# A nanobody against the helix and loop surface of a YlxR domain

The surface covered by the nanobody, on the YlxR domain-containing protein of Segniliparus rotundus, comprised a C-terminal helix, neighbouring strands and a loop bearing both hydrophobic and charged side chains. All structures and outcomes were computed, with a prediction rather than an assay deciding each verdict. Numbering is sequential along each chain and follows no antibody scheme.

Target sequence: MNSRFFDRPGPSAPHVPIRTCVGCRQRMPASALLRTAIVRQEASEVLVLDFSRRLGGRGAWVCPKSACVLAAGRKKAFARALRHPGTVDCSAVLDEVAAIEEQTK

Starting nanobody: QVQLVESGGGSVQAGGSLRLSCAASGSTSGIVQMAWFRQAPGKGREGVAVIVVIELYGDAVKGRFTISQDNAKNTLYLQMNSLKPEDTAMYYCAARPPGIPSTNFLNPSAYAYWGQGTQVTVSS

Predicted complex (target, then binder):
Amino acid sequence: MNSRFFDRPGPSAPHVPIRTCVGCRQRMPASALLRTAIVRQEASEVLVLDFSRRLGGRGAWVCPKSACVLAAGRKKAFARALRHPGTVDCSAVLDEVAAIEEQTK
Amino acid sequence: QVQLVESGGGSVQAGGSLRLSCAASGSTSGIVQMAWFRQAPGKGREGVAVIVVIELYGDAVKGRFTISQDNAKNTLYLQMNSLKPEDTAMYYCAARPPGIPSTNFLNPSAYAYWGQGTQVTVSS
């Protein structure tokens, strides 16, 4: 408001991170999105869901909707967002997201 | 190399409340998910609560239990309200690494790391 009062409001709330879904490109709070990341498994690199958000490295964010995972796969948006050189197989993520979608209705 | 330690269990009368905590330590950067399970005497482990995008609950506890987490403290919480004698069980914290995709997030076979459990006893 103005500084002529004795009180100045501090920050009213912590900043809520806004992320863009790599499938539909909508911006929303990170709390509404799933984080994906690349991990190394058995001499290959695999796209996984990072529910605890503890995995290091770059993240790519996606709505918990199969349509958004499919769109991101078709557009190669996971590879682009993660700066991964090559094809990113999203089939395991798609299966998990489909299960989330079914269980949260 | 992940250690999970539950606390907050105890005895309470029906209708009461308890808050469980699970502190994670060790190589926690390799965990993608944590969840609460329970096991009553003579029964298998039953999924209680997990956070995906939102919280998922076992049918028996929906509306009464609330899962939450504090990532700065590597701690998972379970607020248990309106407790019933049927809630009497050993409560376990569990965690899974990234290598095993799961389509049932309350299935104990998806989880590789387990705490020793904390007993909850609800009397009539």
């Amino acid at each position: 408001m103005n500084s002529r009062f004795f009180d100045r409001p501090g920050p009213s709330a912590p900043h809520v991170p806004i992320r863009t879904c790599v499938g539909c490109r909508q911006r929303m709070p990170a709390s509404a999105l799933l984080r994906t990341a690349i991990v190394r498994q058995e001499a290959s690199e695999v796209l996984v869901l990072d529910f605890s958000r503890r995995l290091g490295g770059r993240g790519a964010w996606v709505c918990p909707k199969s349509a958004c995972v499919l769109a991101a796969g078709r557009k190669k948006a996971f590879a682009r967002a993660l700066r991964h050189p090559g094809t990113v197989d999203c089939s395991a993520v798609l299966d998990e997201v489909a299960a989330i979608e079914e269980q949260t209705k | 190399q992940v250690q999970l330690v539950e606390s907050g269990g105890g005895s309470v009368q029906a209708g009461g409340s308890l808050r469980l905590s699970c502190a994670a330590s060790g190589s926690t950067s390799g965990i993608v998910q944590m969840a609460w399970f329970r096991q009553a005497p003579g029964k298998g482990r039953e999924g209680v609560a997990v956070i995906v995008v939102i919280e998922l609950y076992g049918d028996a506890v929906k509306g009464r239990f609330t899962i939450s987490q504090d990532n700065a403290k590597n701690t998972l919480y379970l607020q248990m309200n309106s407790l019933k004698p049927e809630d009497t069980a050993m409560y376990y914290c569990a965690a899974r690494p990234p290598g095993i995709p799961s389509t049932n997030f309350l299935n104990p076979s998806a989880y590789a790391y387990w705490g020793q459990g904390t007993q909850v006893t609800v009397s009539s």

Of the nanobody's three binding loops, CDR1 ran along target Asp50 to Leu55, CDR2 reached from target Ala32, Leu34 and Pro64 to the end of the helix, and CDR3 followed that helix from Ala92 to Gln103. A script chose the edits, always applying them to the best design so far.

## The end of the helix and the CDR2 patch

Changing binder Ile54 to Gln and Thr103 to Pro helped predicted binding. Thr103 had rested against target Asp95 and Ala99, whereas proline lay against Glu96 and kept the backbone hydrogen bond to Gln103. Gln54 only grazed target Thr104, which isoleucine had covered. Binder Phe105 gained packing and a backbone hydrogen bond with target Gln103, although Val32 and Pro98 lost contacts. Proline may have stiffened CDR3 usefully, but neither edit was tested alone. Both were carried forward.

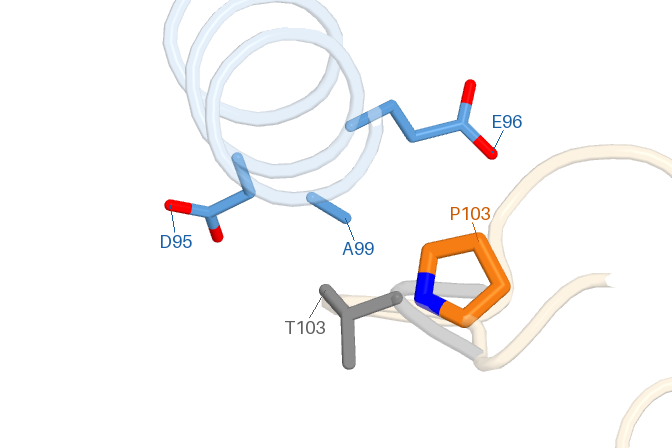
Binder Thr103 to Pro, with the old side chain in gray, the new in orange, and target Asp95, Glu96 and Ala99 in blue. Dashes in these pictures mark polar contacts in a single prediction; the description keeps to bonds found in a majority of the models.

When Val52 to Tyr and Leu56 to Tyr were applied to the binder, predicted binding went down sharply. Val52 had sat against target Phe51 and Ile100, while Leu56 had only brushed Gln103. The variant could not be placed reliably on the target and was discarded. An aromatic ring may have been too large for the space that valine filled.

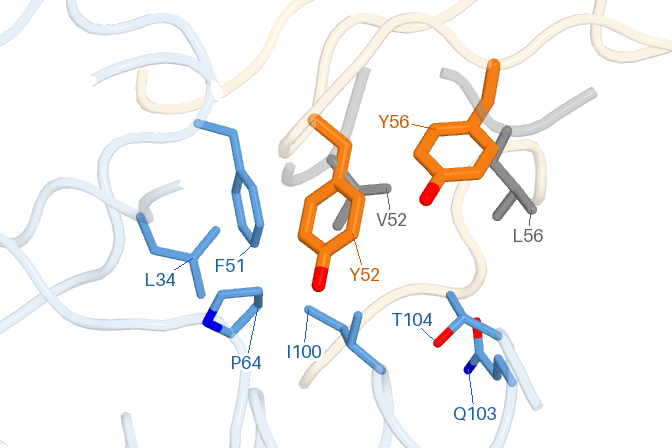
Binder Val52 to Tyr and Leu56 to Tyr, with target Phe51, Ile100, Gln103 and Thr104.

With binder Val53 to Met and Phe105 to Ser, the target was expected to be held far more weakly. Val53 had occupied the hydrophobic patch of target Ala32, Leu34 and Pro64, and Phe105 had spanned target Phe51, Ala99, Ile100 and Gln103. No trustworthy arrangement of the complex emerged. Losing the ring was a plausible cause, though the longer methionine could also have fitted poorly.

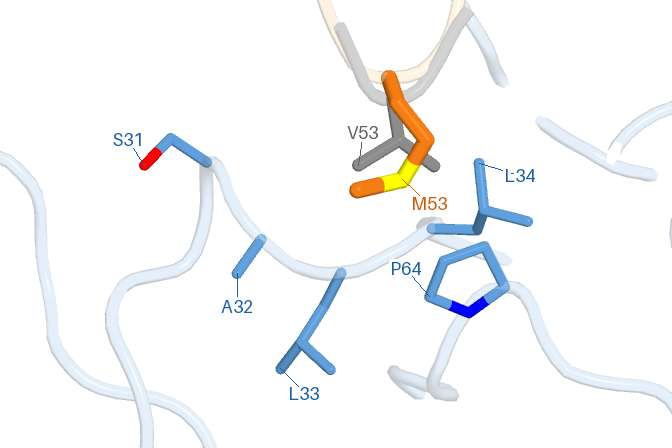
Binder Val53 to Met, beside target Ala32, Leu34 and Pro64.

Relative to the best design so far, a variant with Leu56 to Ile and Pro103 to His was predicted to bind better. Ile56 settled against target Thr104, whereas leucine had merely skimmed Gln103. His103 gave up proline's contact with target Glu96 and its backbone hydrogen bond, touching Ala99 and Gln103 only lightly. Meanwhile binder Val32, Gln54 and Pro98 gained packing with target Leu55, Thr104 and Val39, respectively, which suggested a better overall seating. Both edits were kept.

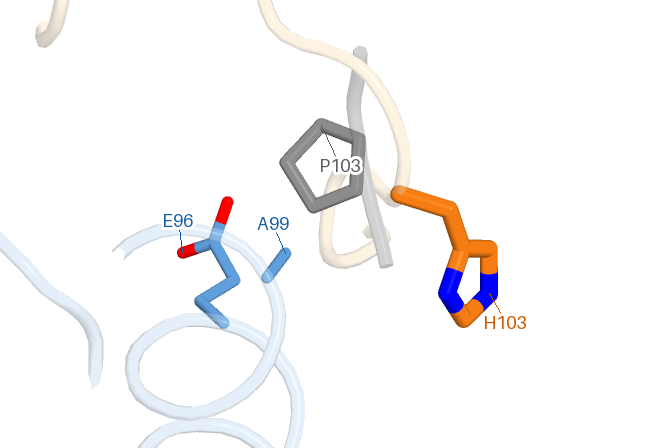
Binder Pro103 to His, near target Glu96 and Ala99.

## Around target Phe51 and Glu96

Changing binder Ile31 to Thr and Ser102 to Arg hurt predicted binding badly. Ile31 had lain at the fringe of target Asp50, Ser52 and Arg54, and the backbone of Ser102 had hydrogen bonded to target Glu96. So close an approach may have left little room for arginine, but the variant's position was too uncertain to show this.

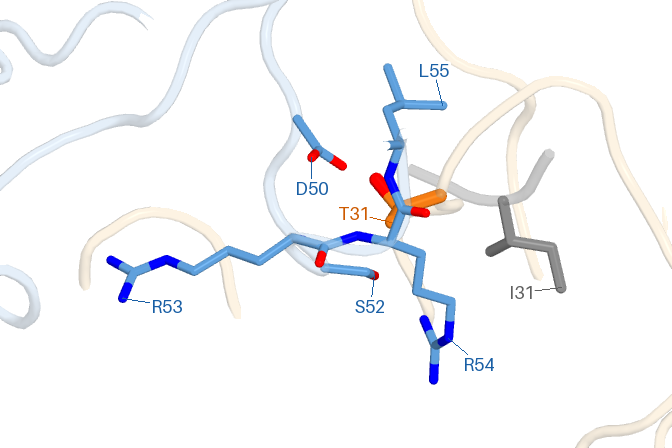
Binder Ile31 to Thr, laid onto the earlier design's pose, with target Asp50, Ser52 and Arg54.

When the binder received Arg96 to Tyr, Pro101 to His and Phe105 to Tyr, computed binding fell steeply. Arg96 had formed a salt bridge with target Glu96, Pro101 had leaned on Ala92 and Glu96, and Phe105 had joined the target's helix to its Phe51. The edits removed a complementary charge and enlarged two closely fitted residues. Without a dependable structure, their effects could not be separated.

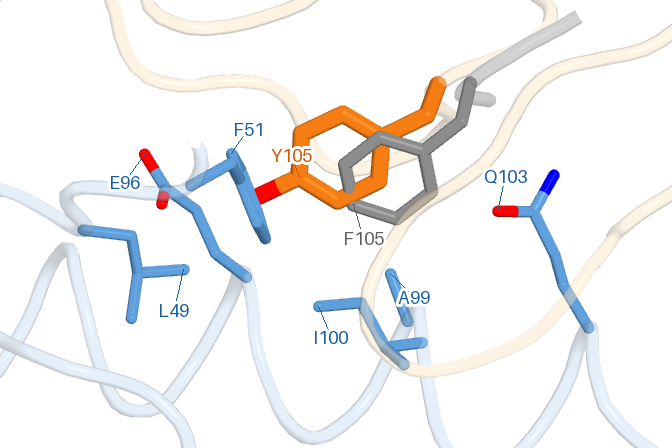
Binder Phe105 to Tyr, among target Phe51, Glu96, Ala99 and Ile100.

With binder Val32 to Ala and Phe105 to Tyr, the modelled hold on the target was much weaker. Alanine preserved the backbone hydrogen bonds to target Phe51 and Ser52 but lost valine's packing against Asp50 and Leu55. Tyr105 stayed against target Phe51 and Ile100 and hydrogen bonded to Glu96, while losing its contacts with Ala99 and Gln103. Binder Ser102 also lost its backbone bond to target Glu96, so the new hydroxyl may have displaced an existing partner.

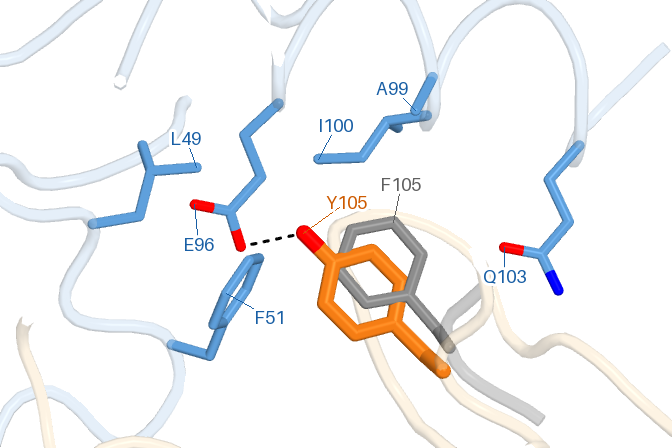
Binder Phe105 to Tyr, with target Phe51, Glu96, Ile100 and Gln103.

Compared with the best design so far, a variant carrying Ser29 to Asp and Phe105 to Tyr was predicted to bind far worse. Binder position 29 remained at the margin of target Arg54 and Leu55. Tyr105 again bonded to target Glu96, and the backbone bond from binder Ser102 again disappeared. The same exchange beside a different companion edit pointed to tyrosine as the likely liability.

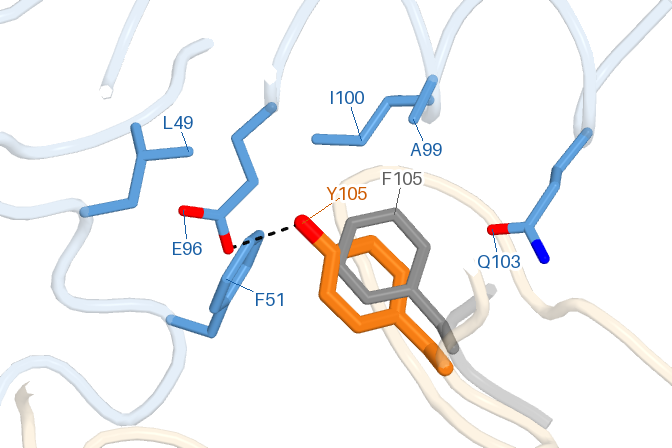
Binder Phe105 to Tyr, alongside target Leu49, Phe51, Glu96 and Ile100.

Changing binder Arg96 to Thr and Pro101 to Thr greatly harmed predicted binding, and no reliable placement was found. Threonine could reproduce neither arginine's salt bridge to target Glu96 nor the rigid proline ring that had rested on target Ala92 and Glu96. Either loss might have unsettled CDR3.

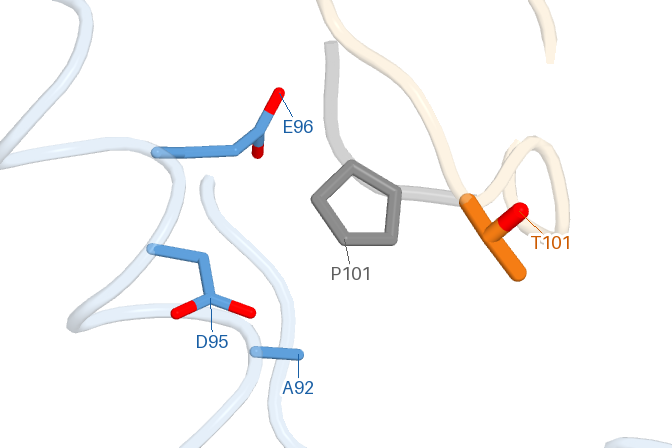
Binder Pro101 to Thr, overlaid on the earlier design's pose, with target Ala92, Asp95 and Glu96.

When Ser29 to Asn, Pro101 to Arg and Ala112 to Gly were applied to the binder, predicted binding stayed about flat. Arg101 kept proline's contact with target Ala92 but not with Glu96. Asn29 remained peripheral, and binder position 112 had no steady contact before or after. The variant was not adopted, but it showed that proline was replaceable at position 101.

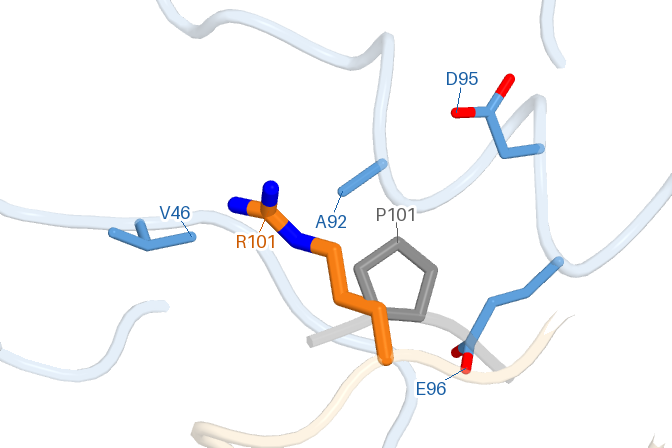
Binder Pro101 to Arg, near target Ala92, Asp95 and Glu96.

## The target loop facing CDR1

With binder Val32 to Asn and Ile56 to Tyr, the target was predicted to be held far more weakly. Asn32 hydrogen bonded to the backbone of target Leu49, Phe51 and Ser52, but gave up valine's packing with Asp50 and Leu55 and the backbone pairing with Phe51. Tyr56 left target Thr104 and only grazed Gln103, and binder Gln54 lost Thr104 too. The new polar bonds may not have repaid the lost packing and the cost of stripping water from an amide.

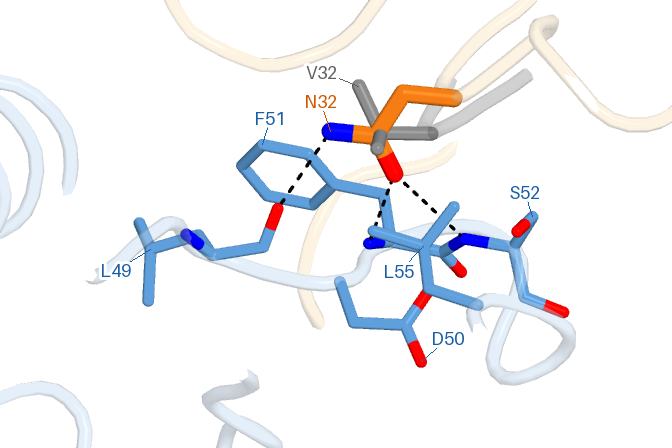
Binder Val32 to Asn, with target Leu49, Asp50, Phe51, Ser52 and Leu55.

Relative to the best design so far, a variant with Thr28 to Trp and Met34 to Glu was computed to bind worse. Both positions had made only glancing contact. Now Trp28 lay against target Ser52 and Arg54, and Glu34 formed a salt bridge with Arg54. However, binder Val32, Ile56 and Pro101 lost their packing with target Leu55, Thr104 and Ala92, respectively. Gains at one edge apparently came at the expense of the wider fit.

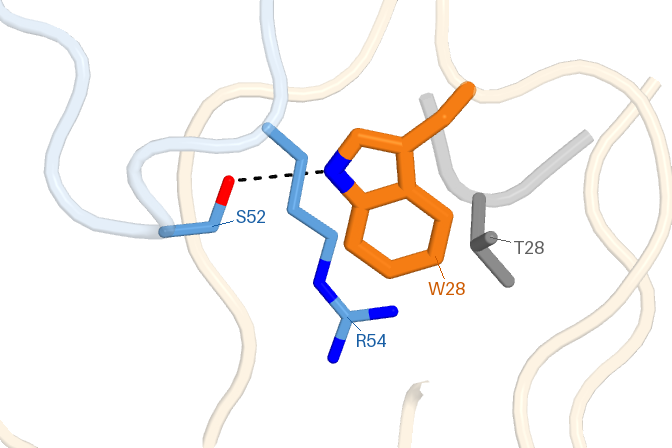
Binder Thr28 to Trp, beside target Ser52 and Arg54.

Changing binder Gln33 to Lys and Ile56 to Pro severely hurt predicted binding and left the arrangement of the complex uncertain. Gln33 had lain against target Phe51 with a backbone hydrogen bond to Ser52, and Ile56 had met target Thr104. A charge beside the phenyl ring or a proline distorting CDR2 could each have been responsible.

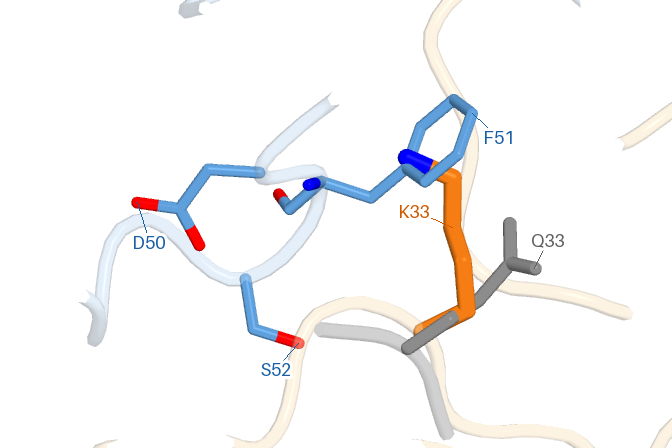
Binder Gln33 to Lys, superimposed on the earlier design's pose, with target Asp50, Phe51 and Ser52.

## The helix face beneath CDR3

When Ser29 to Asn, Pro101 to Arg and Ser102 to Ala were applied to the binder, predicted binding went up. Arg101 kept the contact with target Ala92 and exchanged proline's contact with Glu96 for packing and a salt bridge with Asp95. Ala102 retained the backbone bond to target Glu96, which required no serine hydroxyl, and Asn29 stayed marginal. The earlier neutral variant had shared Asn29 and Arg101 without forming this bridge. Ala102 may therefore have helped, although the absence of the Ala112 to Gly edit could also have mattered. All three edits were carried forward.

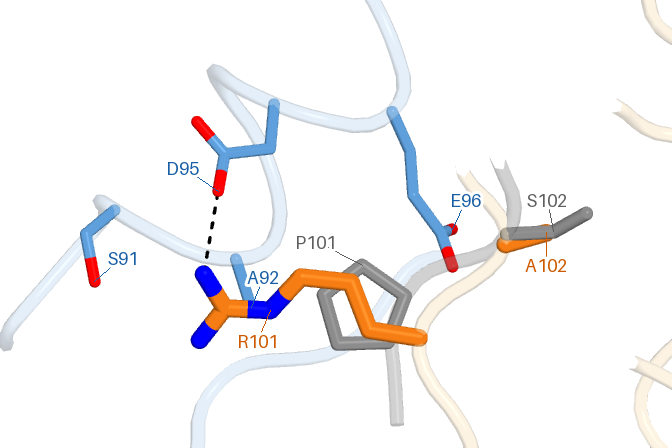
Binder Pro101 to Arg and Ser102 to Ala, with target Ala92, Asp95 and Glu96.

With binder Val53 to Thr and Arg101 to Pro, the target was expected to be held about as tightly. Threonine, similar to valine in shape, kept the contacts with target Ala32, Leu34 and Pro64 and added Leu33. Proline lost the salt bridge but rested against target Asp95 and Glu96. Either the bridge contributed little or the new packing offset its loss. Neither edit was retained.

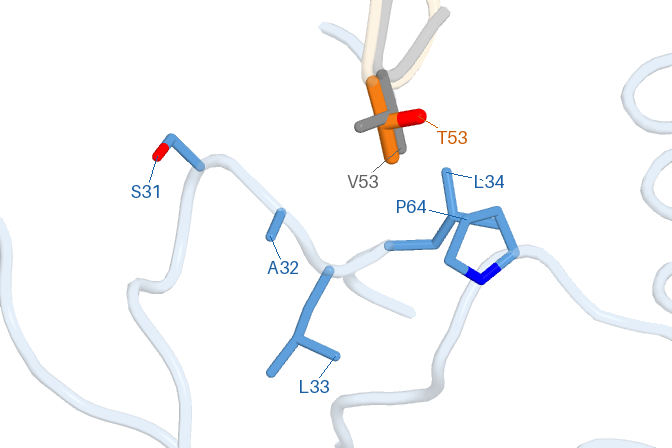
Binder Val53 to Thr, among target Ala32, Leu33, Leu34 and Pro64.

Against the best design so far, a variant with Arg96 to Asn and Asn104 to Asp was predicted to bind far worse. Asn96 made no steady contact in place of the salt bridge to target Glu96, and Asp104 lost the hydrogen bond to target Gln103. Binder Gln54 and Ile56 also lost their packing at the helix end. Together the edits made CDR3 more negative, which probably suited the acidic helix poorly.

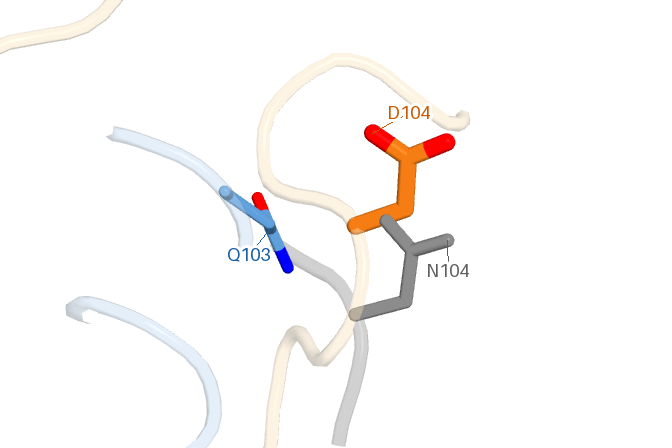
Binder Asn104 to Asp, beside target Gln103.

Changing binder Pro98 to Val and Phe105 to Ser strongly hurt predicted binding. Valine maintained proline's contacts with target Val39 and Val48. Serine, in contrast, lost the ring's packing with target Phe51, Glu96, Ala99 and Ile100 and scarcely reached Gln103, while binder Ala102 lost its backbone bond to target Glu96. The missing ring was thus the likelier cause, and the variant was discarded.

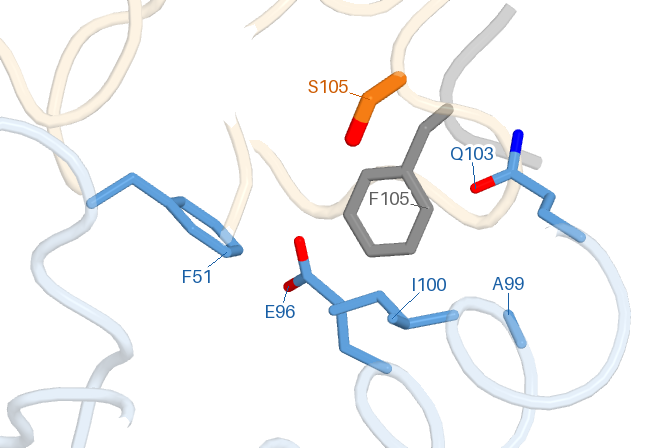
Binder Phe105 to Ser, with target Phe51, Glu96, Ala99, Ile100 and Gln103.

## The interface as a whole

The best design overall carried Ser29 to Asn, Ile54 to Gln, Leu56 to Ile, Pro101 to Arg, Ser102 to Ala and Thr103 to His. It was predicted to bind far better than the starting nanobody, and its interface was modelled with confidence.

Final nanobody: QVQLVESGGGSVQAGGSLRLSCAASGSTNGIVQMAWFRQAPGKGREGVAVIVVQEIYGDAVKGRFTISQDNAKNTLYLQMNSLKPEDTAMYYCAARPPGIRAHNFLNPSAYAYWGQGTQVTVSS

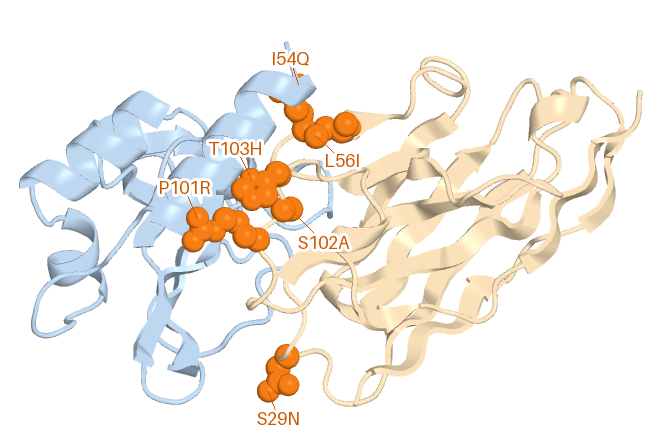
The whole final complex, with the target in pale blue, the binder in pale orange and side chains that differ from the start as orange spheres.

The predictions favored a binder that covered target Phe51 and Ile100 with nonpolar side chains, here Phe105 and Val52, and met target Glu96 with Arg96 and the backbone of a small residue at position 102. Along the target loop, they favored binder Val32 and Gln33, which combined packing with backbone hydrogen bonds. A compact branched residue, valine or threonine, suited binder position 53. At the helix end, binder Gln54, Ile56 and Asn104 engaged target Gln103 and Thr104. Binder positions 101 and 103 were more permissive, accepting proline or arginine and proline or histidine, respectively.

Because every variant combined edits, the warnings for single positions remain inferences. The predictions disfavored serine or tyrosine at binder position 105, removal of Arg96, alanine or asparagine at 32, and tyrosine at 52 or 56. They also disfavored adding hydrogen bonds or salt bridges at the cost of established packing and backbone contacts.